# Nanobody substitutions against a G-type lysozyme inhibitor

The target was the G-type lysozyme inhibitor from Lysobacter.

Target sequence: MPRFLRWLALGLALAGAAATAEDRKTVQAVQFAKGASASSVSGRVHGYDTASYTLGAKAGQTMEVRLTGSANAYFNVIAPGQDFAMEDAIERTEWSGELPADGSYRIEVFQPRAQARRGETAQYTIHFRID

Starting nanobody, numbered sequentially along the chain: QVQLVESGGGSVQAGGSLRLSCAASGTIDSFAMLGWFRQAPGKEREGVAALYERQDSAYYADSVKGRFTVSLDNAKNTVYLQMNSLKPEDTALYYCAAASRRRSTSSGRISTDYWGQGTQVTVSA

Backbone model:
Amino acid sequence: MPRFLRWLALGLALAGAAATAEDRKTVQAVQFAKGASASSVSGRVHGYDTASYTLGAKAGQTMEVRLTGSANAYFNVIAPGQDFAMEDAIERTEWSGELPADGSYRIEVFQPRAQARRGETAQYTIHFRID
Amino acid sequence: QVQLVESGGGSVQAGGSLRLSCAASGTIDSFAMLGWFRQAPGKEREGVAALYERQDSAYYADSVKGRFTVSLDNAKNTVYLQMNSLKPEDTALYYCAAASRRRSTSSGRISTDYWGQGTQVTVSA
């Protein structure tokens, strides 16, 4: 079997197994088009799932994050190297802030525990801007 | 207006336990975050453990996971930090903190408006 095909098959199997066995935790990098400073991604979280988005940025830039399309989706913003959400970016539906560090920021989308316990699905669009 | 007052700090040998308490003078059931931070000499303040309003579980720094437990007693307006298996590197001034959420439907911005004055924990080798 070609090395390329073996890697693809292994990656798909691992991703599929994780998604079906336990609460699904997805991570995807956000890419801006060349010259653009904003991007939007549609997504969904079911139950206790989380969807994380990573963005590279530099200290002193301003990041804006906003959810639309669901009343039940919220996010945390976690700075590079930190375990906790930034103080003013805990469980938000919109946030804007000056970035304290260089590196990869993680925006983690979830739904509140009541909706998660009932097995609901929040379908949203998340909007990013970095200036 | 809320005031936070920590107690329960002290000196213990490595491997020992302490339980910190943080009494609030107001209602804390509407806070977006209730938690513990610490600052060791010559280091920046770091988060230790937090309870967030909307999520099912507490958050912990990697360095304390499995050893520390944060909890809330709404009836007593008190946040606790149970610290087990203490290590010399846990030596620090420990602060209770609360972040309030602006009212209502917009999920409002939160801010950590309330800090205690801190309680010292010293762990001897």
């Amino acid at each position: 079997m070609p090395r390329f095909l073996r890697w693809l098959a292994l990656g798909l199997a691992l991703a599929g197994a994780a998604a079906t066995a336990e609460d699904r935790k997805t991570v995807q990098a956000v890419q801006f088009a060349k010259g653009a400073s904003a991007s939007s991604v549609s997504g969904r979280v079911h139950g206790y799932d989380t969807a994380s988005y990573t963005l590279g940025a530099k200290a002193g830039q301003t990041m804006e994050v906003r959810l639309t399309g669901s009343a039940n989706a919220y996010f945390n913003v976690i700075a590079p190297g930190q375990d906790f959400a930034m103080e003013d970016a805990i469980e938000r539906t919109e946030w804007s802030g000056e970035l304290p560090a260089d590196g990869s920021y993680r925006i983690e989308v979830f739904q509140p525990r009541a909706q998660a316990r009932r097995g609901e699905t929040a379908q949203y669009t998340i909007h990013f801007r970095i200036d | 207006q809320v005031q936070l007052v920590e107690s329960g700090g002290g000196s213990v040998q490595a491997g020992g336990s302490l339980r910190l308490s943080c009494a609030a003078s107001g209602t804390i059931d509407s806070f977006a975050m209730l938690g513990w931070f610490r600052q060791a000499p010559g280091k920046e303040r770091e988060g230790v453990a937090a309870l967030y309003e909307r999520q099912d579980s507490a958050y912990y720094a990697d360095s304390v996971k499995g050893r520390f437990t944060v909890s809330l007693d709404n009836a007593k307006n008190t946040v606790y930090l149970q610290m087990n298996s203490l290590k010399p590197e846990d030596t620090a001034l420990y602060y209770c903190a609360a972040a309030s959420r602006r009212r209502s439907t917009s999920s409002g911005r939160i801010s950590t408006d309330y800090w205690g004055q801190g309680t010292q924990v010293t762990v001897s080798a």

All structures were predicted, and every binding outcome was computed from their interfaces rather than measured.

## A32V, R54Q, Y59F and I110V

Predicted binding was weaker with A32V, R54Q, Y59F and I110V than with the starting nanobody, which served as the template. Binder residues R54, Y59 and I110 had rested against target F110, F84 and I90, respectively, while A32 grazed target E91. The design could not be placed reliably on the target, leaving its new contacts unknown.

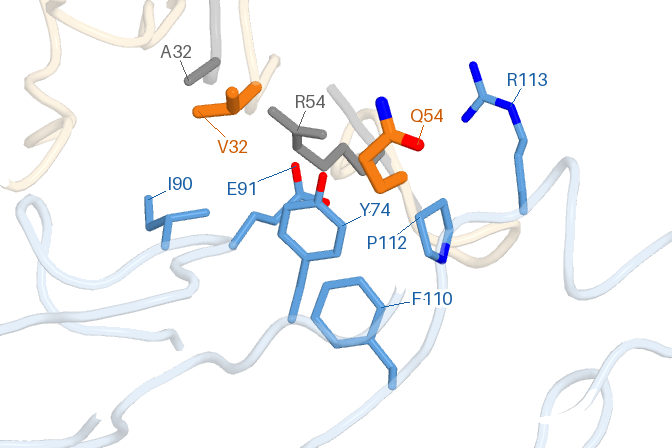
R54Q and A32V near target I90, E91 and F110, with old side chains in gray, new ones in orange and target residues in blue. These views use one predicted model apiece and draw its polar contacts as dashes; the description keeps to bonds found in a majority of the models.

## Y52D, E53S, Q55M and I110V

The combination of Y52D, E53S, Q55M and I110V was predicted to impair binding. In the template, Y52 and I110 both lay against target I90. No dependable pose emerged, but putting a carboxylate and a shorter side chain beside that isoleucine may have cost nonpolar contact.

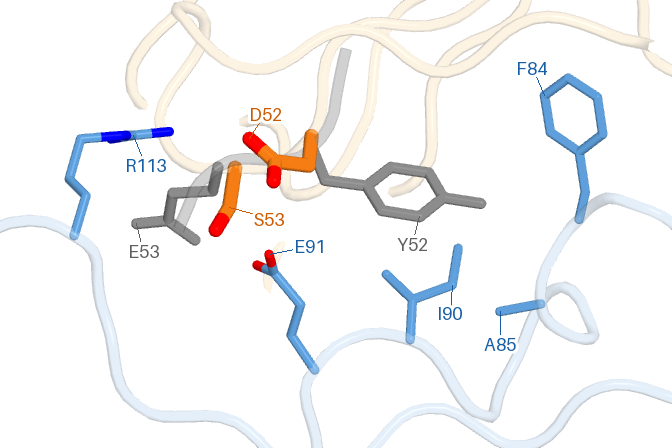
E53S and Y52D overlaid on the template pose, near target I90, E91 and R113.

## E53D

E53D alone lowered predicted affinity. Binder E53 had made a backbone-mediated hydrogen bond with target R113, despite sitting near the like charge of target E91. Aspartate keeps that charge on a shorter arm, so side-chain geometry may have mattered, although the new pose was too uncertain to show how.

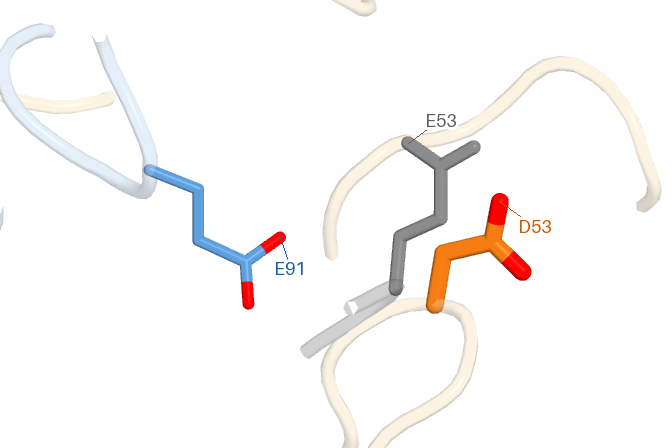
E53D overlaid on the template pose, beside target E91.

## A32Y, M33I, R101H and T112R

With A32Y, M33I, R101H and T112R, the modelled interface deteriorated. Binder R101 had formed a salt bridge with target E91, which a shorter, mostly neutral histidine would be unlikely to retain. Tyrosine at binder position 32 may also have crowded that glutamate, but neither explanation could be checked against a reliable structure.

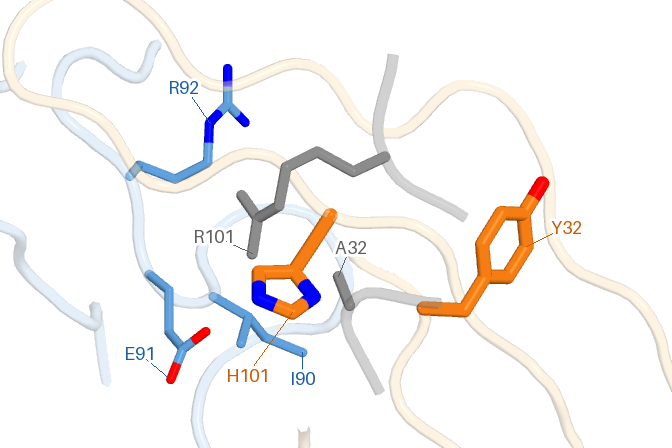
R101H and A32Y on the template pose, with target I90, E91 and R92.

## Y52F, E53R, R54Q and R109K

Together, Y52F, E53R, R54Q and R109K were predicted to diminish binding. Reversing the charge at binder position 53 might have relieved repulsion from target E91, but the design also altered both neighbours, which had contacted target I90 and F110. Its placement was uncertain, and the effects could not be separated.

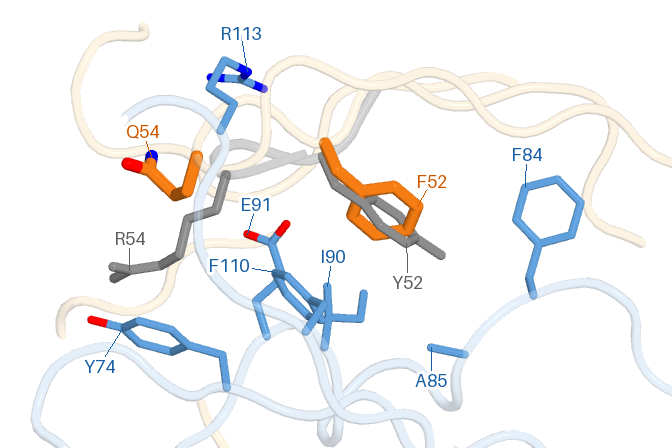
R54Q and Y52F on the template pose, near target I90, E91 and F110.

## Y52I, E53N, R54I and S106N

Predicted affinity was lower for Y52I, E53N, R54I and S106N. Three consecutive CDR2 residues that had engaged target I90, E91, F110 and R113 changed at once, as did binder S106, a hydrogen-bond partner of target T93. Two β-branched isoleucines may have strained the loop, though no trustworthy complex was obtained.

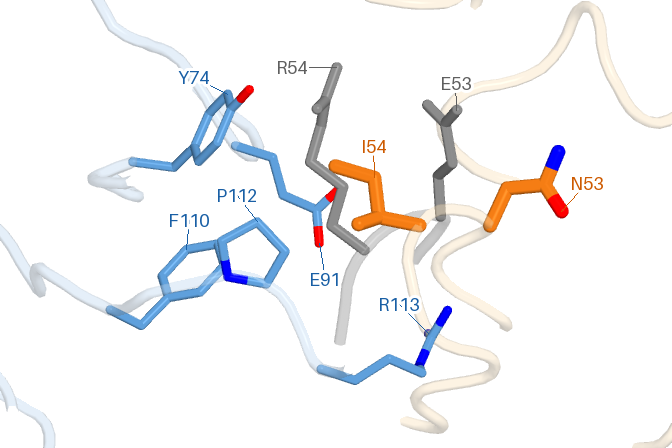
R54I and E53N superimposed on the template pose, beside target E91, F110 and R113.

## Y52H, R54Y, Q55D and S107T

The design carrying Y52H, R54Y, Q55D and S107T had weaker predicted binding. Binder Q55 had brushed target N76 and E108, so aspartate there may have introduced charge repulsion. Histidine also offered less nonpolar surface than binder Y52 for meeting target I90. The new contacts remained unresolved.

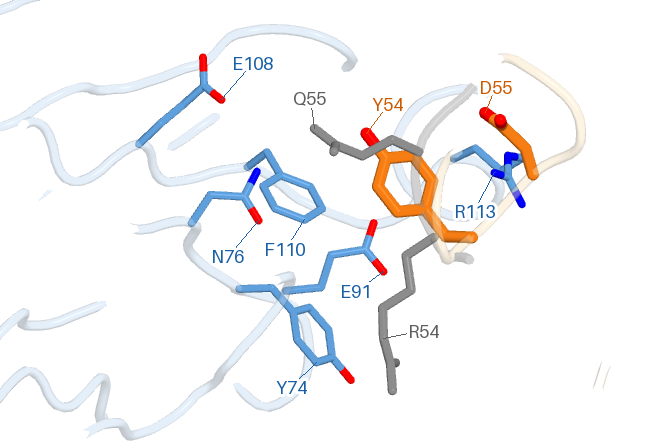
R54Y and Q55D on the template pose, with target N76, E108 and F110.

## M33F, E53V, Q55N and S100R

The modelled interface deteriorated after M33F, E53V, Q55N and S100R. Valine removed the binder's negative charge near target E91, while binder M33 and S100 had lacked persistent target contacts. With the design's orientation in doubt, the contacts did not explain the loss.

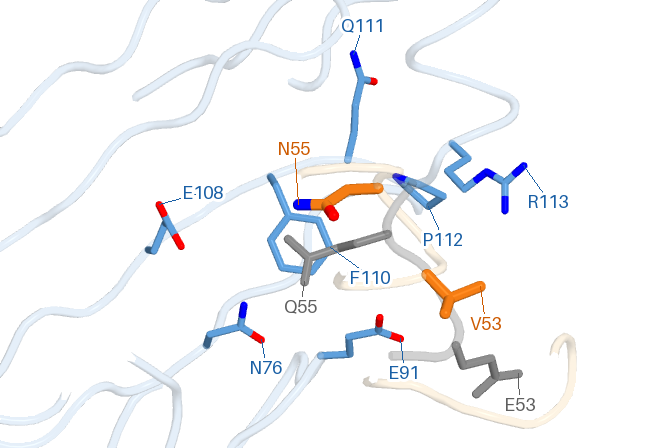
Q55N and E53V near target N76, E91, E108 and R113.

## A50P, Y52D, R54V and S106P

A50P, Y52D, R54V and S106P were predicted to impair binding. The binder lost the aromatic ring that had met target I90. It also acquired two prolines, which restrict the backbone and lack an amide hydrogen, one at a position previously hydrogen-bonded to target T93. Either change could have contributed, but no reliable pose was available.

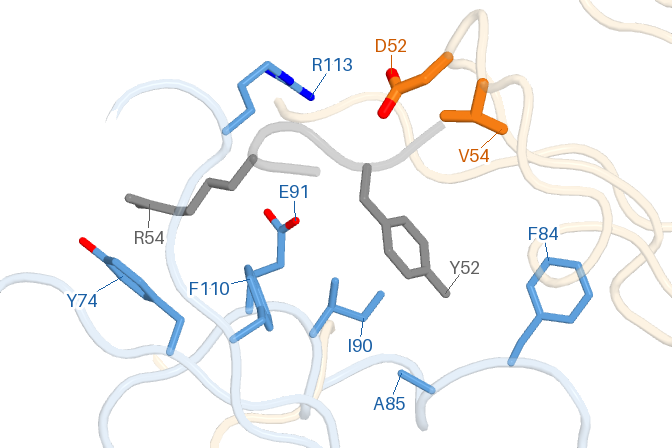
R54V and Y52D overlaid on the template pose, near target I90, E91 and F110.

## E53P, Y59F, R101N and T112L

Introducing E53P, Y59F, R101N and T112L lowered predicted affinity. Neutral asparagine could not reproduce the salt bridge from binder R101 to target E91, and proline may have distorted CDR2 where it met target R113. The binding geometry was again uncertain.

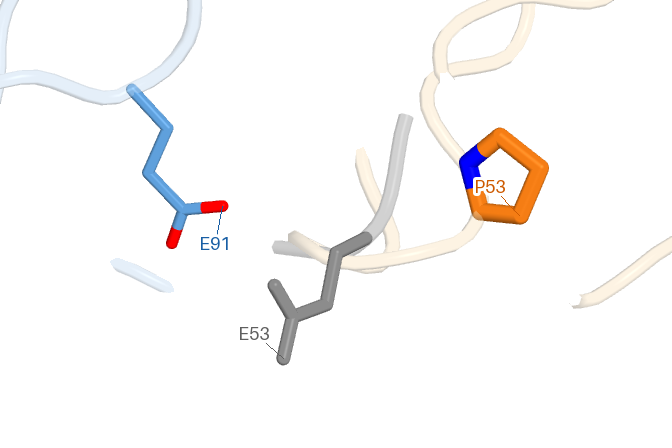
E53P beside target E91.

## R54L, Q55N, D56T and I110V

With R54L, Q55N, D56T and I110V, predicted binding was weaker. The substitutions shortened binder side chains that had reached target F110 (R54), N76 and E108 (Q55, lightly) and I90 (I110). The design had no well-defined placement, and the loss could not be assigned to one substitution.

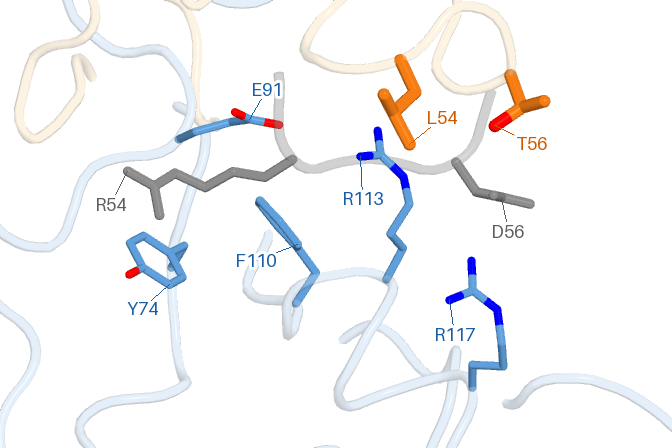
R54L and D56T on the template pose, with target Y74, E91, F110 and R113.

## E53L, Q55N, G108K and R109A

E53L, Q55N, G108K and R109A were predicted to diminish binding. Binder G108 had lightly touched target R92, so lysine may have brought like charges together. Removing the binder's acid near target E91 again gave no net benefit, and the new contacts could not be established.

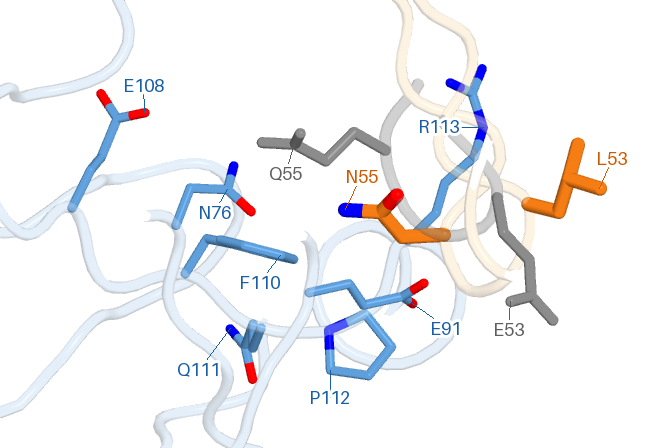
Q55N and E53L among target N76, E91, F110 and R113.

## Q55E, S107G, G108K and S111G

For Q55E, S107G, G108K and S111G, the modelled interface deteriorated, leaving the starting nanobody as the template. Judging from the old contacts, the design put an acid near target E108 and a base near target R92. Repulsion or added CDR3 flexibility were plausible causes, though its own pose was unreliable.

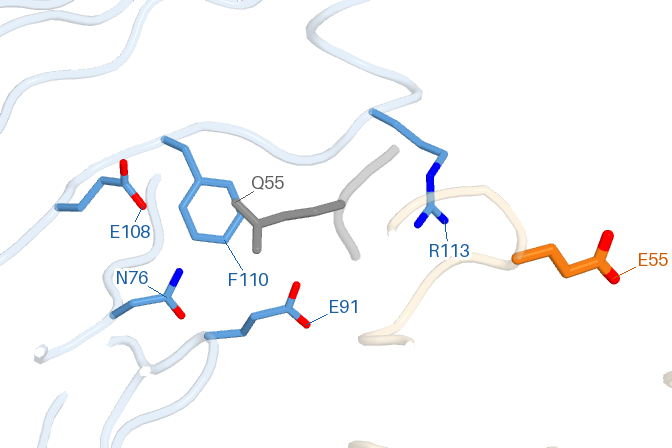
Q55E overlaid on the template pose, near target N76 and E108.

## R54L, S106G, S107P and D113M

With R54L, S106G, S107P and D113M, predicted binding was much stronger, and this design became the template. The pose shifted. Binder L54 kept arginine's contact with target F110 and its backbone-mediated hydrogen bond with E91. It also nestled against target Y74, E91 and P112 and formed a main-chain hydrogen bond with R113, suggesting that a compact nonpolar side chain suited this ring-lined patch.

In CDR3, position 106 lost its hydrogen bond with target T93, G106 and P107 only grazed target E94, and M113 gained contact with target E87, which the former aspartate might have repelled. Binder Y52 gained packing against target N76 and A85, plus a hydrogen bond to the latter's backbone. Because R54L had also appeared in a design with weaker predicted binding, the gain could be credited only to the combination.

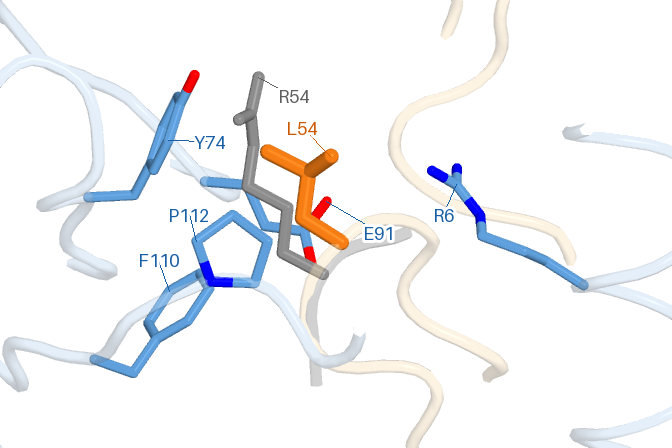
R54L with the earlier binder laid onto the new pose, near target Y74, E91, F110 and P112.

## E53V, Q55N, G108R and I110K

E53V, Q55N, G108R and I110K gave lower predicted affinity than the new template. Binder positions 53 and 55 lost their backbone-mediated hydrogen bonds with target E91, and the shorter N55 kept contact with target F110 but lost the hydrogen bond to N76. In the shifted pose, binder K110 met target D88, G106 bonded with target R92, and P107 engaged target W95 and S96. These CDR3 gains apparently did not offset the CDR2 losses.

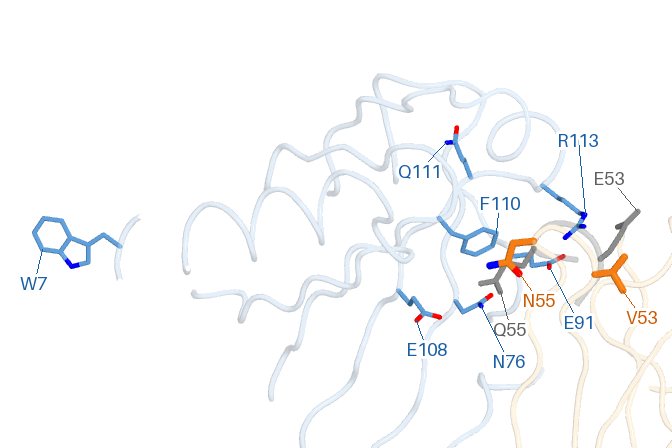
Q55N and E53V beside target N76, E91 and F110.

## D29E, L51G, D56W and S57T

The set D29E, L51G, D56W and S57T was predicted to impair binding. Of these binder positions, only 56 touched the target consistently. Tryptophan stayed against target R113 but could not keep aspartate's salt bridge with it. That loss may have contributed, as may a loosening of CDR2 by glycine, and the pose shifted.

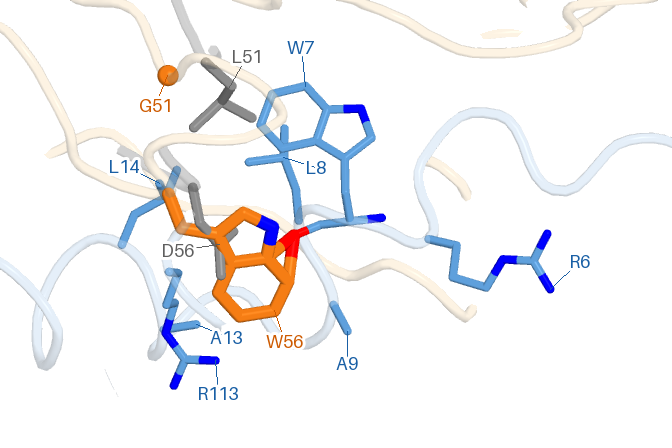
D56W and L51G with target R6, W7, L8 and R113.

## F31G, A32G, L51S and A58D

After F31G, A32G, L51S and A58D, the modelled interface deteriorated. Binder G31 now brushed target E91, and G32 made a backbone-mediated hydrogen bond with it. The altered pose relieved that glutamate's like-charge contact with binder E53 but broke its salt bridge with binder R101. Losing this bridge, or the loop support of two large hydrophobic side chains, may have outweighed the gains.

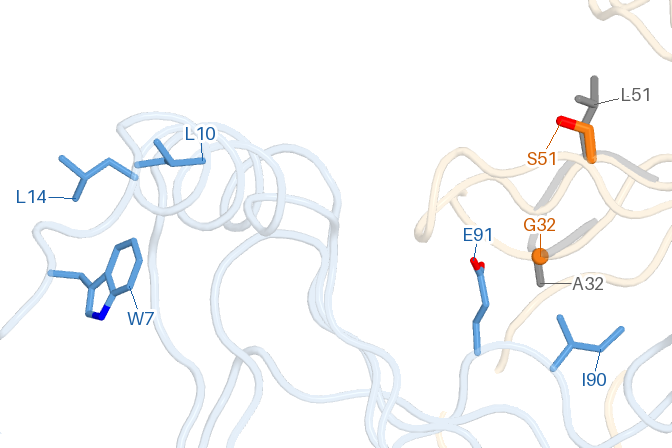
A32G and L51S with target W7, I90 and E91.

## I110K

On its own, I110K was predicted to boost binding greatly, and it was retained. Binder I110 had made only glancing contacts with target E87, D88, I90 and R92, whereas K110 lay against R92. The pose shifted, and binder G108 gained a main-chain hydrogen bond with target T93, while Y52 lost its contacts with target N76 and A85.

Lysine's long, flexible chain may have suited this charged surface better than isoleucine, although no salt bridge was seen. Its earlier appearance alongside E53V, Q55N and G108R suggested that those substitutions had masked its benefit.

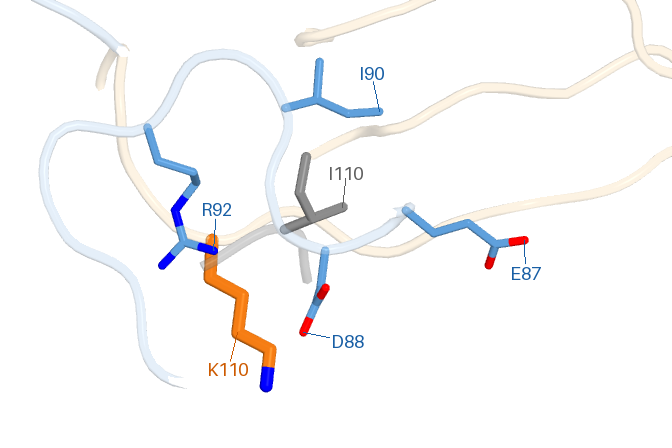
I110K near target E87, D88, I90 and R92.

## Final design and target preferences

The best design carried R54L, S106G, S107P, I110K and D113M. Its interface was confidently modelled, and its predicted affinity was far higher than that of the starting nanobody.

Final sequence: QVQLVESGGGSVQAGGSLRLSCAASGTIDSFAMLGWFRQAPGKEREGVAALYELQDSAYYADSVKGRFTVSLDNAKNTVYLQMNSLKPEDTALYYCAAASRRRSTGPGRKSTMYWGQGTQVTVSA

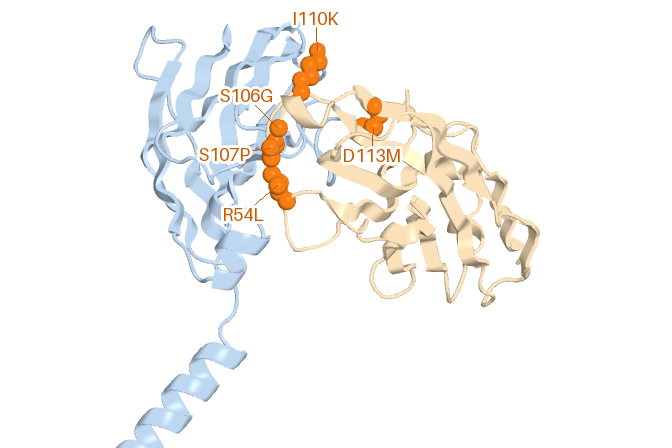
The final complex, with the target in pale blue, the binder in pale orange and substituted side chains as orange spheres.

The predictions favored an interface centred on binder CDR2. Aromatic Y52 and Y59, with nonpolar M33, F37 and A50, covered the target patch around F84 and I90. Leucine at binder position 54 fitted against target Y74, F110 and P112, glutamine at 55 hydrogen-bonded to target N76, and backbone-mediated bonds tied the loop to target E91 and R113. In CDR3, the favored arrangement placed P107 against target Y74, a small G108 beside T93, a long, basic K110 against R92 and an uncharged M113 against E87. Only I110K was shown to help in isolation.

The predictions disfavored designs that replaced binder Y52, E53, Q55 or D56, put a large basic residue at 108, or used valine at 110. Apart from E53D, that evidence came from combined substitutions. Although binder E53 sat near the like charge of target E91, every design that replaced it had weaker predicted binding, so the predictions favored keeping this glutamate.